# Reshaping a nanobody against a DUF3006 protein

The target, a DUF3006 domain-containing protein from Clostridium thermobutyricum: MIEKNRDLYIMDRKEKDTFILENKYGKFIEVNSKFVFDNIKEGDVLAKINGRYYLDKAETENRRKIIENSVEGMWVDE

The starting nanobody: DVQLQESGGGSVQAGGSLTLSCTASGLGGFIVFRGWYRQAPGKERELIATIYGTSEIKYKDSVQGRFIITRDNTGDNTKSTVTLQMNRLKPEDTAVYYCNTVFYGPGESTWGQGTRVTVSS

The site joined the target's strands and loops around Glu22, Lys24 and Phe28 to a helical stretch from Glu59 to Trp75. The binder's CDR1 spanned both regions, while CDR2, CDR3 and part of the framework met the largely hydrophobic helical face. Residues are numbered sequentially along each chain, and every mutation was in the binder. All structures and outcomes were computed, and none was confirmed by experiment.

## CDR1 and CDR3 across the strands and helix

The first variant combined Phe30 to Pro, Ser55 to Gly and Val102 to Ile, which the model suggested hindered recognition. In CDR1, Phe30 had covered a target patch including Leu8, Ile10 and Lys24. Ser55 in CDR2 had hydrogen-bonded to target Glu42, and Val102 in CDR3 had grazed the helix. The variant could not be placed reliably, so its contacts offered no explanation.

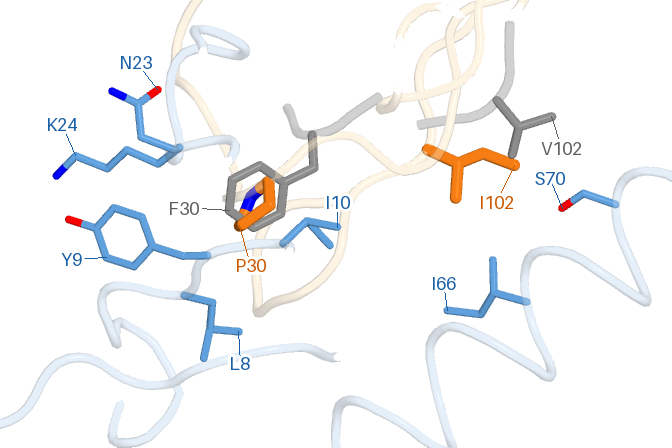
Phe30 to Pro and Val102 to Ile, with old side chains in gray, new ones in orange, and target residues including Leu8, Ile10, Lys24 and Ile66 in blue. Only one of the repeated predictions is pictured each time, with dashes for its possible hydrogen bonds; the discussion ignores those that don't recur across predictions.

With Gly29 to Ser in CDR1, the binder was predicted to track the starting design closely. Either residue only brushed target Lys24. New contacts elsewhere with target Tyr25 and Phe28 may have offset a lost hydrogen bond from binder Val32's backbone to target Arg63. The starting sequence remained the working design.

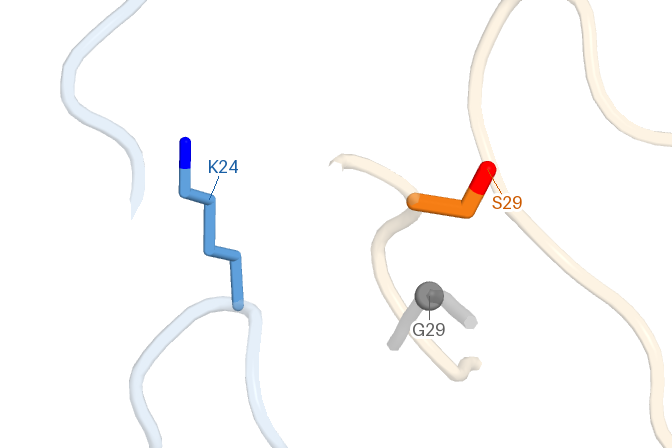
Gly29 to Ser beside target Lys24.

Phe30 to Pro was next tried with Tyr104 to Leu, and modelled binding rose. The compact proline retained target Leu8, Ile10 and Lys24. In CDR3, Tyr104 had hydrogen-bonded to target Glu59, whereas leucine lay against target Val45, Asn62 and Arg63. The binder shifted, and its Thr54 gained a hydrogen bond to target Asp12. Smaller nonpolar side chains may have eased the fit, though neither mutation was tested alone. Both entered the working design.

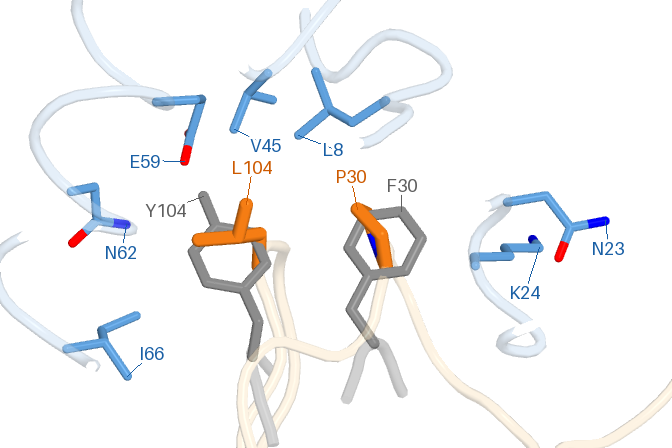
Phe30 to Pro and Tyr104 to Leu near target Leu8, Lys24, Val45, Glu59 and Asn62.

Pro30 to Val with Thr54 to Ser impaired recognition, the model suggested. Valine lost proline's contact with target Leu8, and in CDR2 serine only skimmed target Asp12, where threonine had packed and hydrogen-bonded. Either loss could have mattered, and the variant was dropped.

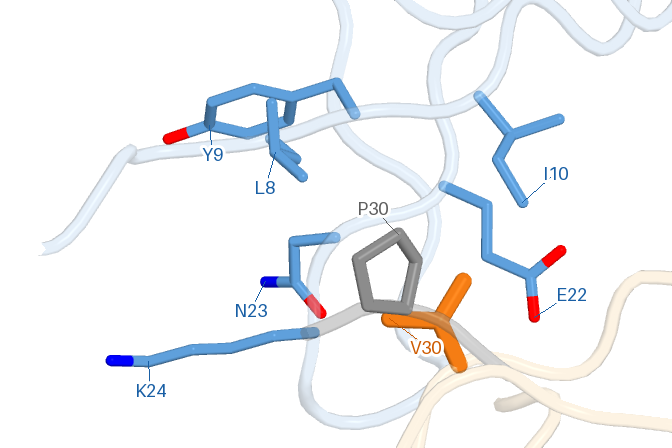
Pro30 to Val among target Leu8, Ile10 and Lys24.

Carrying Val102 to Thr and Leu104 to Tyr, the binder was expected to underperform the working design. Polar threonine lost valine's hydrophobic contact with target Ile66. Tyrosine hydrogen-bonded to target Glu59 and Asn62 but left Val45, and in the shifted complex binder Arg34 lost its salt bridge to target Glu22. The new bonds apparently did not compensate, and neither mutation was kept.

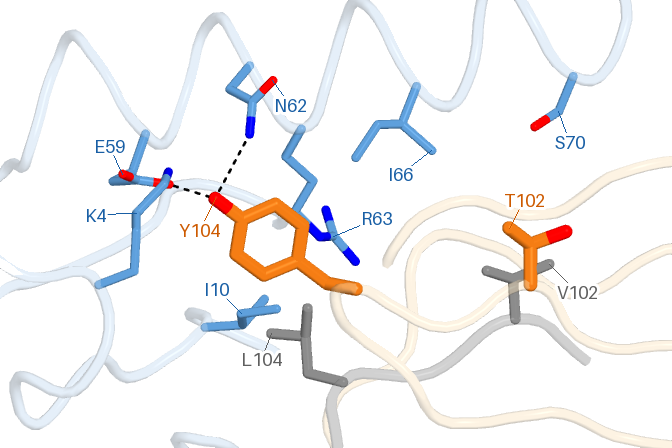
Leu104 to Tyr and Val102 to Thr near target Glu59, Asn62 and Ile66, with the old binder laid onto the new pose.

When Pro30 to Gly, Thr50 to Ile and Pro106 to Gly were tried together, computed binding fell. The binder sat differently, with Gly30 exchanging proline's packing for a backbone hydrogen bond to target Asn23. In CDR2, Thr50 had rested on target Trp75, but isoleucine only grazed Ile67. Binder position 106 made no lasting contact in either form. Removing two prolines may have loosened the loops, and the working design stood.

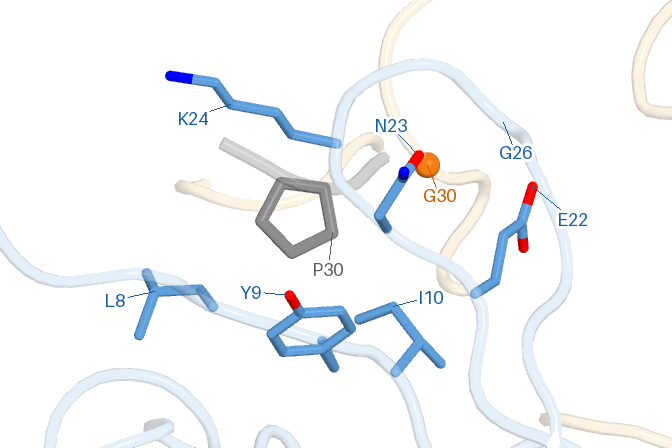
Pro30 to Gly near target Leu8, Ile10, Asn23 and Lys24.

The model indicated that Gly28 to Trp with Val102 to Met weakened recognition. Glycine had brushed target Lys24, while the bulky tryptophan found no steady partner. As the binder shifted, the longer methionine met target Ile67 and Ser70 instead of Ile66. The added bulk seemed to rearrange contacts without improving the fit, and the pair was discarded.

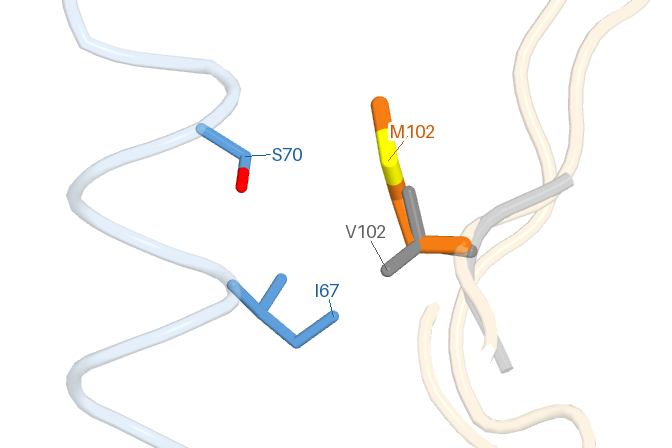
Val102 to Met by target Ile67 and Ser70, with the old binder laid onto the new pose.

## CDR2 and its neighbouring loops

With Leu27 to Trp, Thr50 to Trp and Lys58 to Trp, the binder was predicted to fall behind the working design. Leu27 in CDR1 had lightly touched target Lys24, and both CDR2 residues had leaned on target Trp75. Three large rings may have crowded the interface, but no reliable complex emerged to show it. None was retained.

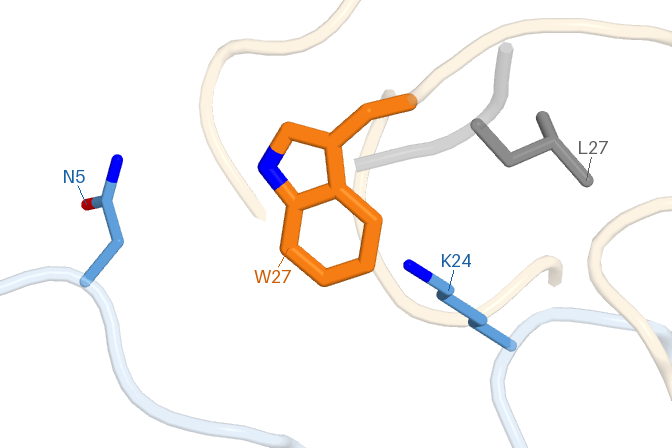
Leu27 to Trp near target Asn5 and Lys24, with the variant laid onto the earlier design's pose.

Gly28 to Asp, Tyr52 to Phe and Val102 to Ile came next, and predicted binding rose. Each position kept its target partners: Asp28 grazed Lys24, Phe52 in CDR2 covered Ile67 and Val71, and Ile102 met Ile66. An acid near lysine and greasier side chains on the helix were plausible gains, but the contacts singled out no cause. Binder Leu27 gained a backbone hydrogen bond to target Lys24, while binder Thr54 lost its bond to target Asp12. All three mutations joined the working design.

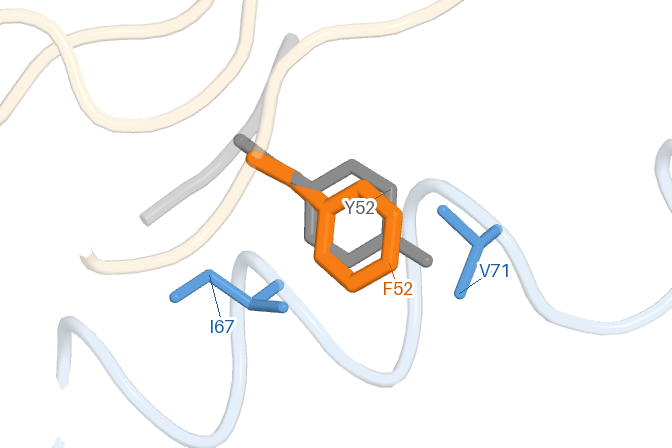
Tyr52 to Phe against target Ile67 and Val71.

Gly29 to Ser with Thr54 to Leu hindered recognition in the model. Serine, like glycine, scarcely reached target Lys24. Threonine had nestled against the target's acidic Asp12 and Glu42, whereas nonpolar leucine met Phe28. Binder Leu27 lost its new hydrogen bond, and binder Asp72 lost a salt bridge to target Lys27. The variant was set aside.

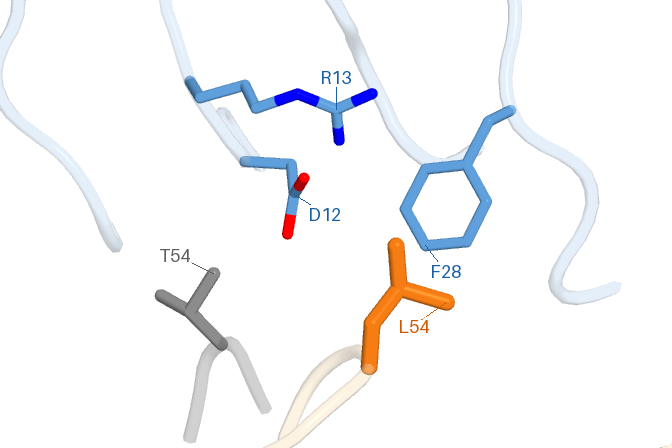
Thr54 to Leu near target Asp12 and Phe28, with the old binder laid onto the new pose.

A binder bearing Gly53 to Ser, Thr54 to Leu and Glu56 to Arg, all in CDR2, was expected to trail the working design. Serine hydrogen-bonded to target Arg63, as glycine's backbone had, and leucine kept threonine's neighbours. Arginine formed a salt bridge to target Glu42 where glutamate had made no steady contact. Losses elsewhere may have outweighed this, as the bonds from binder Leu27 and Asp72 broke and binder Tyr37 left target Met74. Nothing was carried forward.

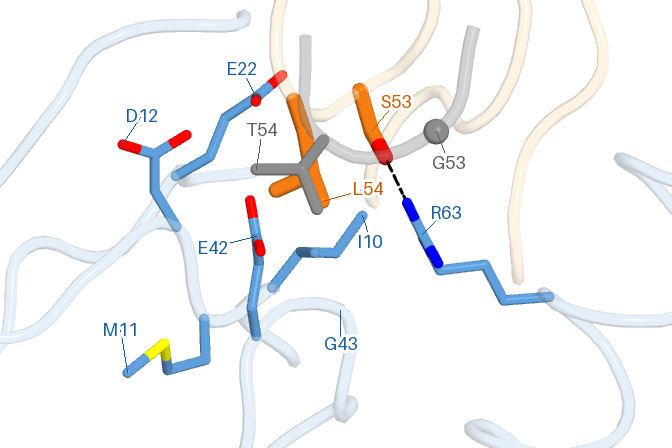
Thr54 to Leu and Gly53 to Ser near target Ile10, Asp12, Glu42 and Arg63.

## Around target Lys4, Asp12 and Trp75

Gly105 to Glu was tried alone in CDR3, and modelled binding dropped. Glycine had no steady partner, and glutamate made only glancing contact with target Lys4, while binder Leu27 and Asp72 again lost their bonds. The loop may have relied on glycine's backbone freedom, and glycine stayed.

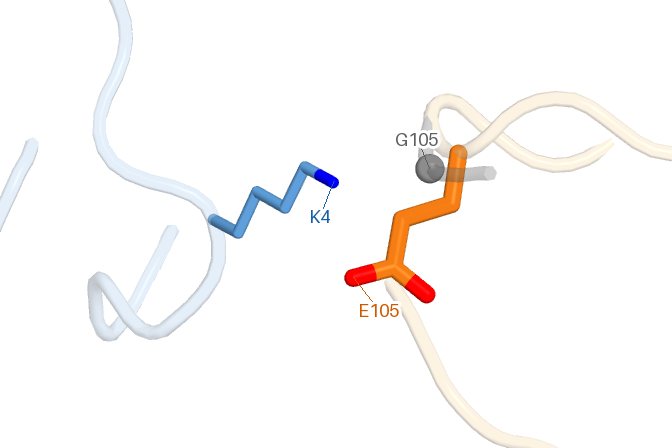
Gly105 to Glu near target Lys4.

The model suggested that Thr54 to Leu by itself hampered recognition. Leucine stayed against target Asp12 but traded Glu42 for Phe28. The bonds from binder Leu27 and Asp72 vanished, as did binder Lys60's contact with target Trp75. Threonine was retained, its small polar side chain probably better suited to this acidic patch.

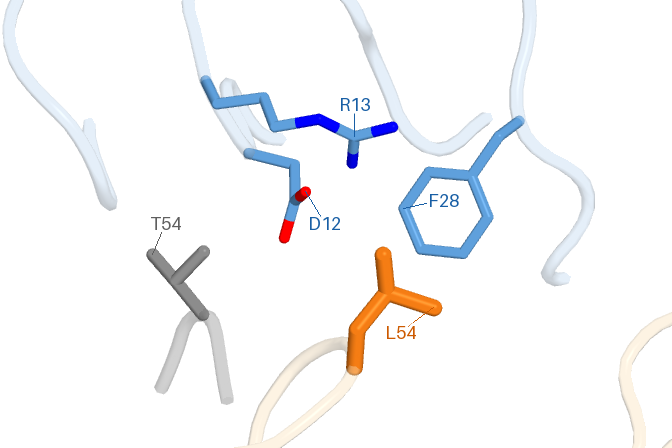
Thr54 to Leu beside target Asp12, Arg13 and Phe28, with the old binder laid onto the new pose.

With Tyr59 to Asp in CDR2, the binder was predicted to underperform the working design. Tyrosine had brushed target Trp75, and aspartate brushed Met74 instead. Binder framework residues Tyr37 and Leu47 lost their hold on that hydrophobic pair, suggesting that adding a charge or removing the ring unsettled nearby packing. Tyrosine was kept.

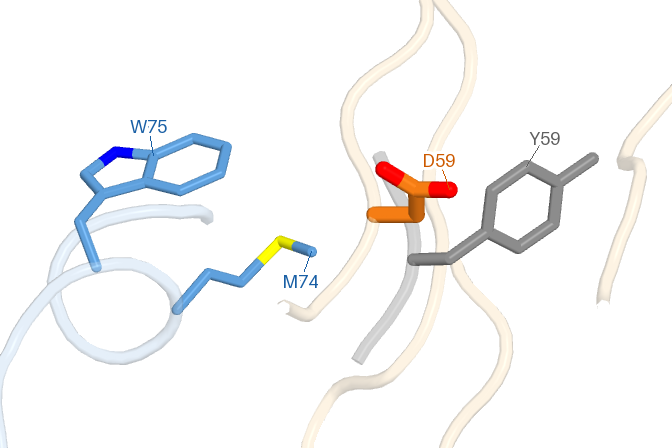
Tyr59 to Asp near target Met74 and Trp75.

## CDR1 and CDR2 along the helix

Gly29 to Asn, Phe33 to Lys and Gly53 to Trp were tried together, and computed binding declined. Asn29 remained peripheral. In CDR1, Lys33 kept phenylalanine's contact with target Ser70 but lost Val71. Trp53 gave up glycine's backbone bond to target Arg63 and hydrogen-bonded to target Glu22, which lost its salt bridge to binder Arg34. The effects could not be separated, and the working design stood.

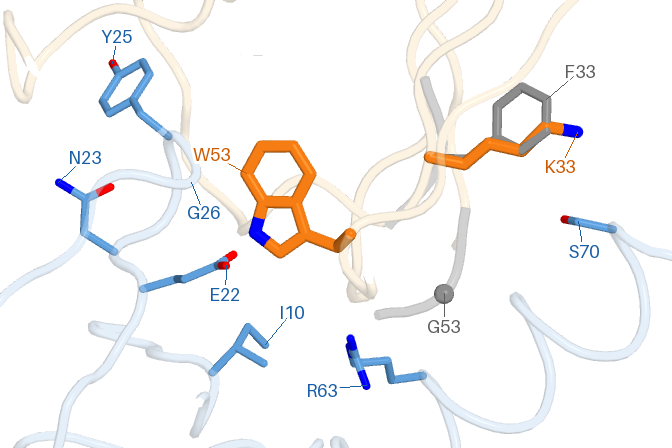
Gly53 to Trp and Phe33 to Lys near target Ile10, Glu22, Arg63 and Ser70, with the old binder laid onto the new pose.

Gly53 to Tyr alone, the model suggested, severely hindered recognition. The ring lay against target Arg63, but glycine's backbone hydrogen bond to that residue disappeared, along with the bonds from binder Leu27 and Asp72. A bulky side chain probably prevented the backbone's close approach, and the mutation was rejected.

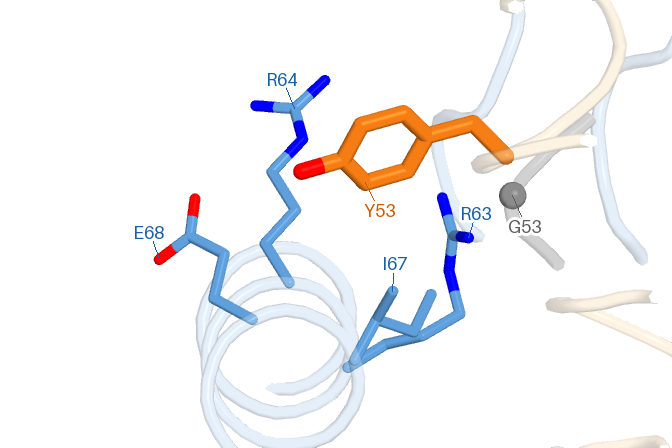
Gly53 to Tyr near target Arg63 and Ile67.

With Phe33 to Gly, the binder was predicted to outbind the working design by a wide margin. Phenylalanine had touched target Ser70 and Val71, while glycine made no lasting contact. The binder shifted, so that target Lys24 gained a salt bridge from binder Asp28 and a backbone hydrogen bond with binder Gly29, and binder Leu47 reached target Ser70. Some contacts were lost, including binder Leu27's hydrogen bond, but removing the ring seemingly allowed a better overall seating. The mutation was kept.

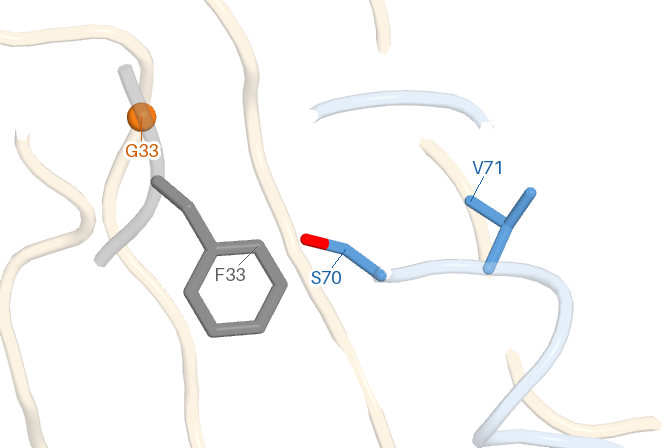
Phe33 to Gly by target Ser70 and Val71.

## The whole interface

That last variant was the best overall, with predicted binding far better than at the start. It carried Gly28 to Asp, Phe30 to Pro, Phe33 to Gly, Tyr52 to Phe, Val102 to Ile and Tyr104 to Leu.

Its sequence: DVQLQESGGGSVQAGGSLTLSCTASGLDGPIVGRGWYRQAPGKERELIATIFGTSEIKYKDSVQGRFIITRDNTGDNTKSTVTLQMNRLKPEDTAVYYCNTIFLGPGESTWGQGTRVTVSS

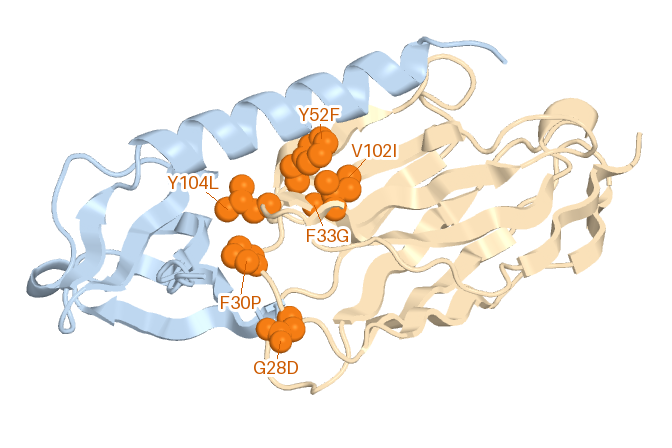
The final complex, with the target in pale blue, the binder in pale orange, and side chains that differ from the start as orange spheres.

Against the target's strands and loops, the predictions favored matched polar partners: binder Asp28 for target Lys24, binder Arg34 and Arg71 for target Glu22, and the small hydroxyl-bearing Thr54 and Ser55 for target Asp12 and Glu42. A compact Pro30 covered target Leu8. Along the helical face they favored hydrophobic binder residues, with Val32 and Phe52 around target Ile67, Leu47 at target Met74, and Leu104 between target Val45 and Arg63. Binder Asp28, Pro30, Phe52, Ile102 and Leu104 arrived in groups, so their individual worth remained uncertain.

The predictions also favored leaving room, with glycine at binder positions 33, 53 and 105. They argued against a large ring at 53, leucine at 54, and acids at 59 or 105. The largest predicted gain came from removing a side chain that touched the target, so a residue is best judged by how it lets the whole binder sit.